# Designing a minibinder against a ChsH2 zinc ribbon protein

The target is a ChsH2 rubredoxin-like zinc ribbon domain-containing protein from Chloroflexota.

Target sequence: MNDDFVTAGVNLQFHYAAGAAASRFLCALRDEQKIFGARCPECRRVLAPARSFCPRCFVETNEWLEVGPGGTLSAFVAPPFAQLLEPALTLALIQLDGADTAFVHRLGEFDAPMLRRGLRVAPVFAASRQGHILDLAYFKPVEFDNAHSI

Starting binder: DDYDEKLLLLLAKILVYINNKFKKKGRKLTEDEQMIILWKLQELLVELEDADDDDDKTARSDFELGGFHVYIEASKDDDDDDGDFDEIYVEVSN

Computed backbone of the complex, before any changes:
Amino acid sequence: MNDDFVTAGVNLQFHYAAGAAASRFLCALRDEQKIFGARCPECRRVLAPARSFCPRCFVETNEWLEVGPGGTLSAFVAPPFAQLLEPALTLALIQLDGADTAFVHRLGEFDAPMLRRGLRVAPVFAASRQGHILDLAYFKPVEFDNAHSI
Amino acid sequence: DDYDEKLLLLLAKILVYINNKFKKKGRKLTEDEQMIILWKLQELLVELEDADDDDDKTARSDFELGGFHVYIEASKDDDDDDGDFDEIYVEVSN
Repeated sequence: MNDDFVTAGVNLQFHYAAGAAASRFLCALRDEQKIFGARCPECRRVLAPARSFCPRCFVETNEWLEVGPGGTLSAFVAPPFAQLLEPALTLALIQLDGADTAFVHRLGEFDAPMLRRGLRVAPVFAASRQGHILDLAYFKPVEFDNAHSI
Repeated sequence: DDYDEKLLLLLAKILVYINNKFKKKGRKLTEDEQMIILWKLQELLVELEDADDDDDKTARSDFELGGFHVYIEASKDDDDDDGDFDEIYVEVSN
């Protein structure tokens, strides 16, 4: 079974000059199944995904730290607009634990009526990882009684 | 700002636009291909935000997807002083 031609093509195109922070972020998804942010030394915000500069303070970030892995759904693209994408794709803003910026990604393994702001979500990583954003396959809702309370 | 619903909707609209350009070329994107494009869009916005505030800014992304060449260019008018871009140009060719 060799249906990974599209993956190989996508992997080759990934060589676009994404910068050191983006490359390091993607390597962490591939090698560690971890999502990383970067802290601004001035405003102290943790930027996720990790990036080299703080957009508010315009200074280099100086601390590389894990965020998530879980998060809170702060917004999502719902029907009918989501159905304009073919195939349909449920895009979400996810506030990852420990981050001060929202993370954009797709949702999976959900029932549409359960989606609401405040819903807890967790990442699903691809079993075979290639060093691109698809290594983080999607986020899915987490049942309330499966989470540790803080 | 960073978690603005307006930004999410803007990214989704651009993705729909790109989907339609591929569709006109007889190519239906997969969910995975849509996510790759979305990531490229976000990288482009980061590049634009990281540019010097005092000048008009242009950032571009140039990549291959499924036998097609995708070119995306985003620009921000210095007059606005906002963090958002003013226009985006997309070309899909094989």

All structures and binding effects here are computed rather than measured, and they may be mistaken.

## The second helix and the target's Val104 strand

Round 1 combines Gln42Asn and Asp53Glu, in the binder's second helix, with Leu65Ile in its first strand. Gln42 rests against target Val104, while the other two make no lasting contact. With these mutations, the binder is predicted to bind more strongly, and it becomes the working design. In a shifted pose, Asn42 hydrogen-bonds to the backbone of Val104 and packs against target Pro49 and Phe103. Glu53 reaches target Arg56 for a salt bridge, and Ile65 stays clear. Either new polar link could be helping.

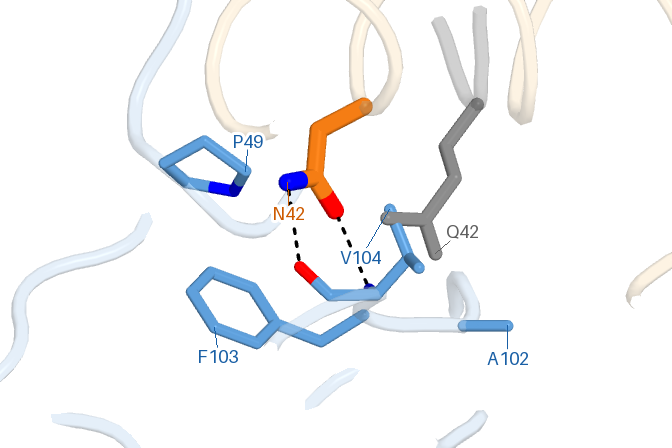
Gln42Asn near target Pro49, Ala102, Phe103 and Val104, with the old binder overlaid on the new pose, the old side chain gray, the new orange and target residues blue. Throughout, dashed lines are the polar contacts of just the one model drawn; the description keeps to bonds found in a majority of the models.

Round 2 tries Asn42Gln alone, reverting the residue that holds the target's Val104 backbone. In a word, the prediction is worse, so Asn42 stays. The pose moves, and glutamine keeps only its packing on Val104. This isolates a contribution from position 42: the amide that is one methylene shorter probably sits at a better distance for the hydrogen bond.

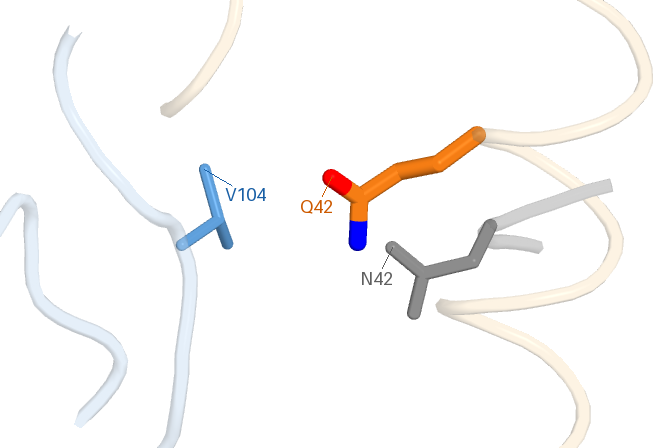
Asn42Gln beside target Val104, with the old binder overlaid on the new pose.

Round 3 makes Glu43Arg in the same helix, where the glutamate lies against target Arg51 and shares a backbone hydrogen bond with it. The computed call on binding is unfavorable. Arg43 finds no stable partner, and the binder shifts, taking its Asn42 off target Pro49. Placing a positive charge beside another arginine is the likely problem.

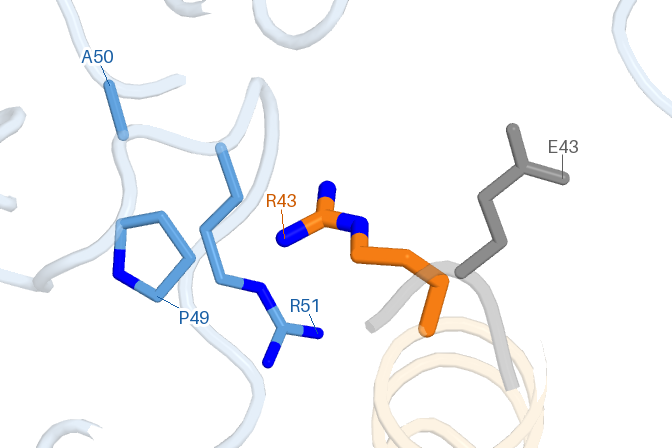
Glu43Arg near target Pro49, Ala50 and Arg51, with the old binder overlaid on the new pose.

Round 4 brings Gln34Lys and Leu45Val in the second helix, plus Glu64Trp in the first strand. Gln34 hydrogen-bonds to the backbone of target Glu86, Leu45 packs on target Leu93, Ala102 and Phe103, and Glu64 has no steady partner. The set is predicted to be about neutral for affinity and is not kept. Lys34 preserves the hydrogen bond, the smaller Val45 reaches only Ala102, and Trp64 makes no regular contact. New contacts from binder Glu47 and Asp50 to target Pro55 and Arg56 may offset the lost packing.

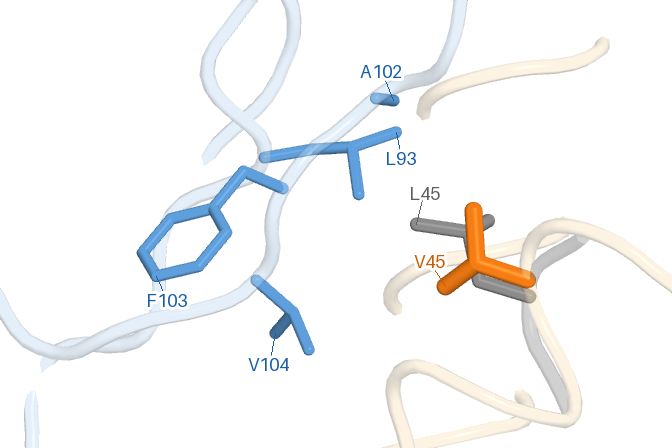
Leu45Val among target Leu93, Ala102, Phe103 and Val104.

## Along the first helix

Round 5 introduces Leu7Gln at a first-helix position that only grazes target Leu93. This binder should bind less avidly than the working design, according to the prediction. Gln7 loses that touch and the pose changes, separating binder Asp4 from target Ser74. So marginal a contact explains little, though leucine may help shield the hydrophobic patch or steady the helix.

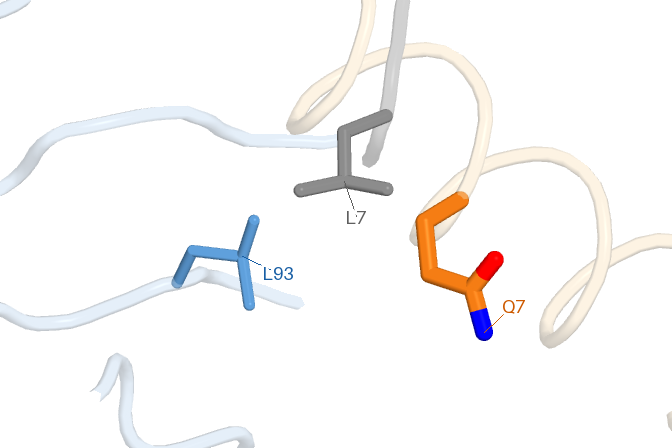
Leu7Gln next to target Leu93.

Round 6 moves one turn back for Asp4Tyr, where the aspartate sits against target Ser74 and Leu93. Edited this way, the binder is expected to bind about as strongly, and Asp4 remains. Tyrosine meets the same two residues. That such different side chains serve alike suggests a tolerant edge of the interface.

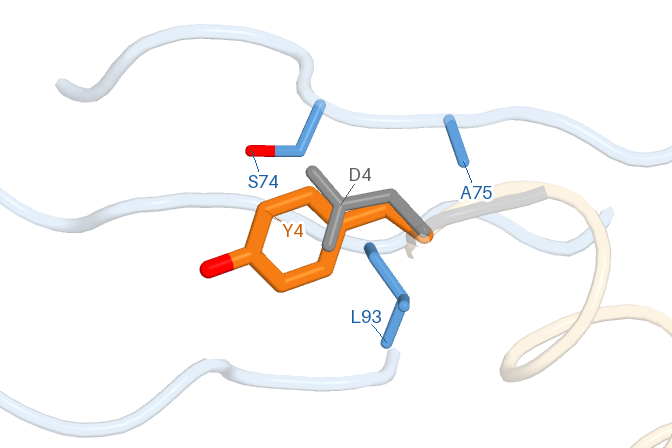
Asp4Tyr with target Ser74, Ala75 and Leu93.

Round 7 joins Asp1Tyr at the N-terminus with Leu9Met and Ala12Val in the first helix. Asp1 brushes target Arg117, and both Leu9 and Ala12 lean on target Phe81. I would sum up the predicted result as worse. Tyr1 and Met9 keep their predecessors' partners, but Val12 meets target Val77 instead, and in the altered pose binder Leu45 leaves target Leu93 and Phe103. A branched valine may crowd the space alanine fits, although the three mutations cannot be separated.

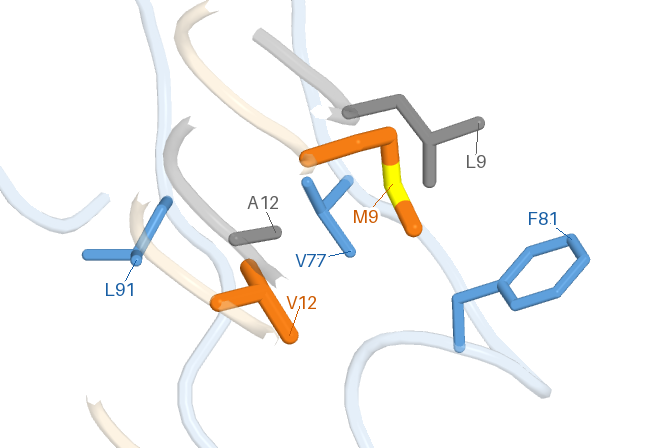
Ala12Val and Leu9Met near target Val77, Phe81 and Leu91.

## The charged rim and hydrophobic center

Round 8 makes Glu31Pro, Glu47Arg and Glu53Asp along the second helix. These glutamates form salt bridges with target Arg106, Arg51 and Arg56 respectively, and Glu31 also packs on target Pro87. Here the computed verdict is strongly unfavorable. Pro31 retains Pro87 and makes a backbone hydrogen bond to Arg106, but Arg47 and Asp53 engage nothing steadily. The binder repositions, and Asn42 loses its hydrogen bond to target Val104. Giving up these salt bridges together on an arginine-rich surface plausibly accounts for the drop.

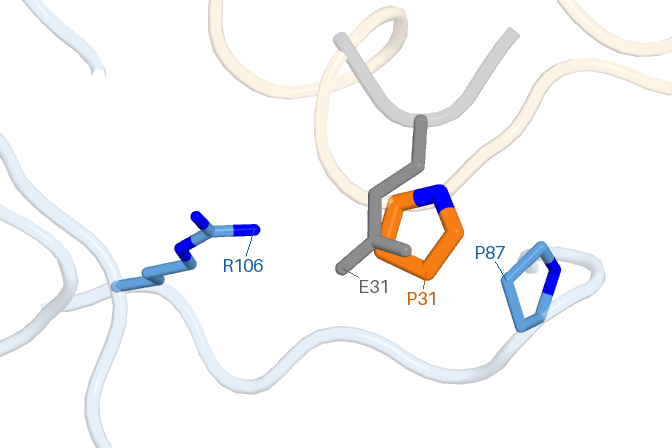
Glu31Pro beside target Pro87 and Arg106.

Round 9 tests Leu11Phe in the first helix, where leucine packs against target Val104. The substitution greatly reduces predicted affinity. Phe11 still touches Val104, but the pose shifts, pulling binder Asn42 from target Pro49 and binder Leu45 from target Leu93. The rigid ring is probably too bulky for this central spot, so that accommodating it disturbs both helices.

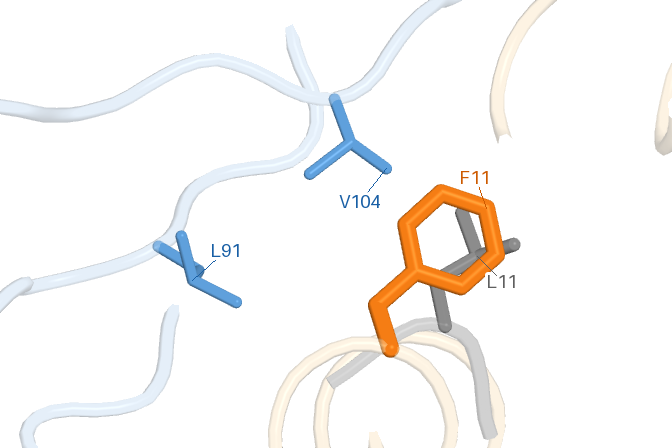
Leu11Phe with target Leu91 and Val104.

Round 10 makes Ile36Met in the second helix, at a residue that just skims target Ile133. The modelled binder should hold the target less avidly than the working design. Met36 skims Ile133 too, while farther along the helix Glu43 and Glu53 lose contacts with target Arg51 and Arg56. Nothing local explains the loss.

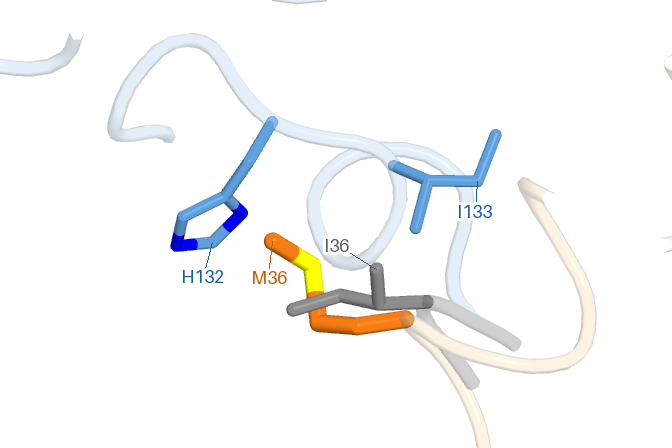
Ile36Met near target His132 and Ile133.

## The binder's first strand and second helix

Round 11 tries Glu64Ser in the first strand, where the glutamate has no persistent target contact. With this mutation, binding is predicted to weaken. Serine has none either, yet the pose moves and binder Leu38 leaves target His105. Tryptophan was tolerated here in round 4, albeit with other mutations, so a simple need for negative charge seems doubtful. The cause remains unclear.

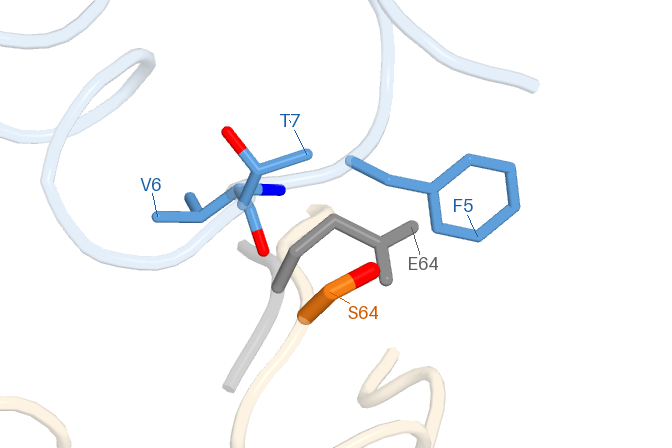
Glu64Ser near target Phe5, Val6 and Thr7, with the old binder overlaid on the new pose.

Round 12 places Leu41Phe in the second helix, where leucine is only lightly in touch with target Val104. My word for the prediction is neutral, and Leu41 is retained. Phe41 is just as marginal, and small gains and losses elsewhere appear to balance. There seems to be more room for a ring here than at position 11.

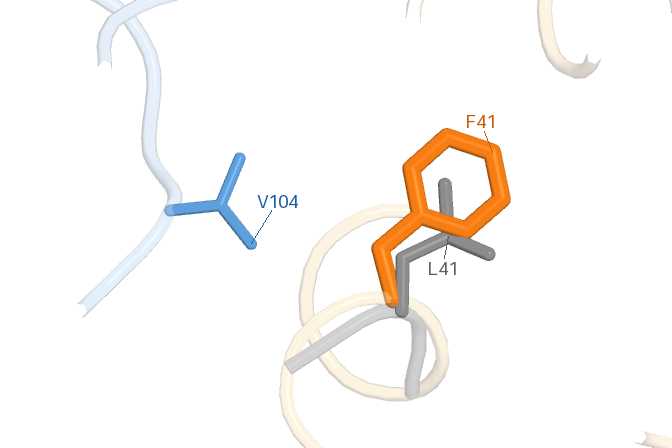
Leu41Phe beside target Val104.

Round 13 makes Phe63Met, at another first-strand residue without a steady target partner. Its computed effect on binding is judged unfavorable. Met63 also stays off the target, but the pose changes and binder Leu11 loses target Val104. Any effect is presumably indirect, perhaps through the way the strand supports the helices.

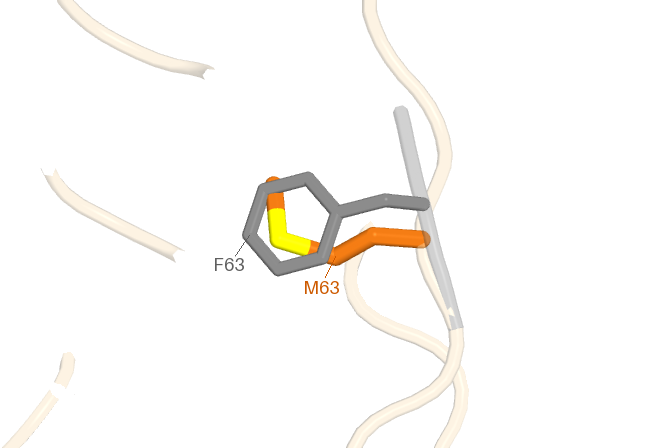
Phe63Met with the old binder overlaid on the new pose, and no target residue near enough to draw.

Round 14 combines Asp32Glu, Glu43Asp and Glu49Ala in the second helix. Asp32 packs on target Leu134, Glu43 lies against target Arg51, and Glu49 grazes target Thr101 and Ala102. Together the substitutions sharply lower predicted affinity. Glu32 adds a hydrogen bond to target His132, Asp43 forms a salt bridge with Arg51, and Ala49 loses contact. However, the pose shifts, and binder Leu38 and Asn42 leave target His105 and Pro49. The new polar links may come at the expense of central packing, though no single mutation can be blamed.

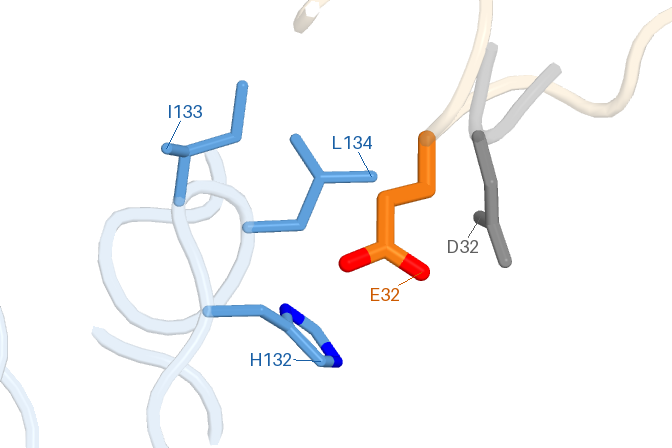
Asp32Glu with target His132, Ile133 and Leu134.

## Around the target's Leu85 and Glu86 loop

Round 15 takes Lys23Met in the first helix with Leu41Phe and Glu53Tyr in the second. Lys23 and Glu53 form salt bridges with target Glu86 and Arg56, while Leu41 brushes target Val104. This variant is expected to bind about as avidly as the working design, which stays unchanged. Met23 loses its partner, Phe41 remains peripheral, and Tyr53 packs against Arg56. An aromatic ring on arginine may stand in for a salt bridge, and neither original bridge looks essential.

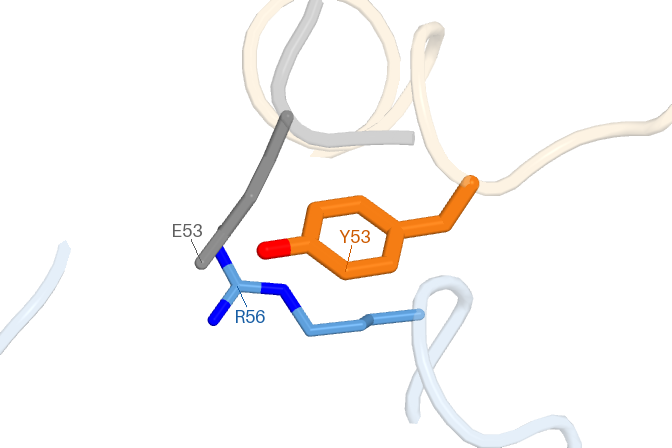
Glu53Tyr beside target Arg56, with the old binder overlaid on the new pose.

Round 16 makes Asn19Val in the first helix, where asparagine scarcely reaches target Glu86. So edited, the binder is predicted to bind more strongly, and it becomes the working design. Val19 packs on target Leu85, alongside binder Leu15 and Val16. Replacing an underused polar group with a small hydrophobic one probably extends this greasy patch.

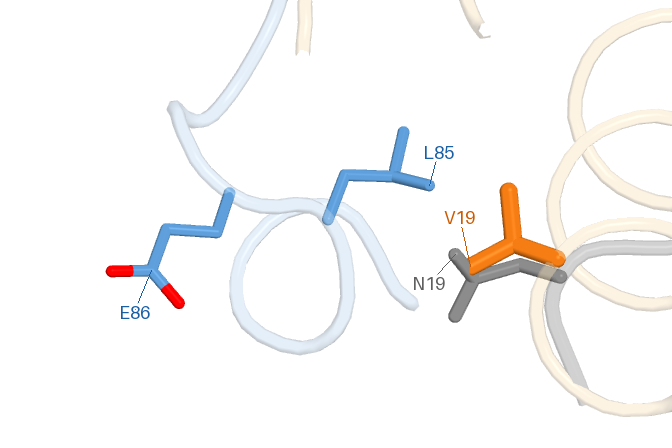
Asn19Val next to target Leu85 and Glu86.

## What the target wants

The best design overall carries Asn19Val, Gln42Asn, Asp53Glu and Leu65Ile. It is predicted to bind better than the starting binder, with a confidently modelled interface.

Final binder: DDYDEKLLLLLAKILVYIVNKFKKKGRKLTEDEQMIILWKLNELLVELEDADEDDDKTARSDFEIGGFHVYIEASKDDDDDDGDFDEIYVEVSN

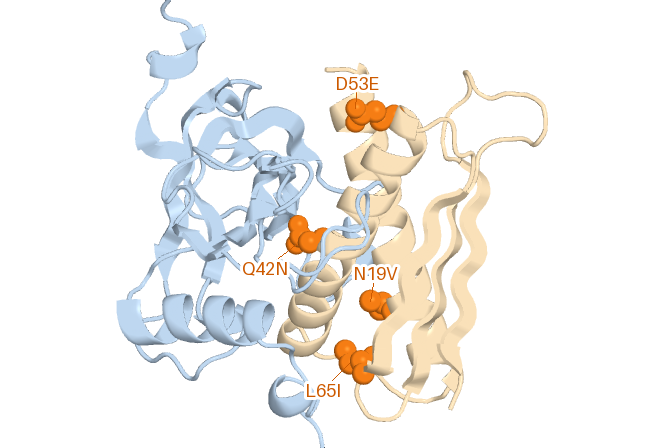
The whole final complex, with the target pale blue, the binder pale orange and side chains that differ from the start as orange spheres.

The predictions favor two helices with closely fitted hydrophobic faces. Binder Leu8, Leu11, Leu38 and Leu45 cover the target strands around Leu91, Leu93 and Val104. Binder Leu15, Val16 and Val19 gather on target Leu85, Met35 meets target Leu89 and Leu134, and Trp39 sits against target Phe25, Leu26, Pro49 and Ile133. Within this surface, position 42 does better with asparagine's short amide, which reaches the target's Val104 backbone.

At the rim, the models favor acidic residues facing the target's arginines: Glu5 at Arg117, Glu31 at Arg106, Glu43 at Arg51, and Asp50 and Glu53 at Arg56. Positions 4 and 41 tolerate aromatic rings without a predicted gain, as 53 appears to. The predictions argue against a ring at 11, glutamine at 7 or 42, methionine at 36, arginine at 43, and removing several acidic contacts at once. They also favor keeping Phe63 and Glu64, whose replacement can disturb the modelled pose even though neither steadily touches the target.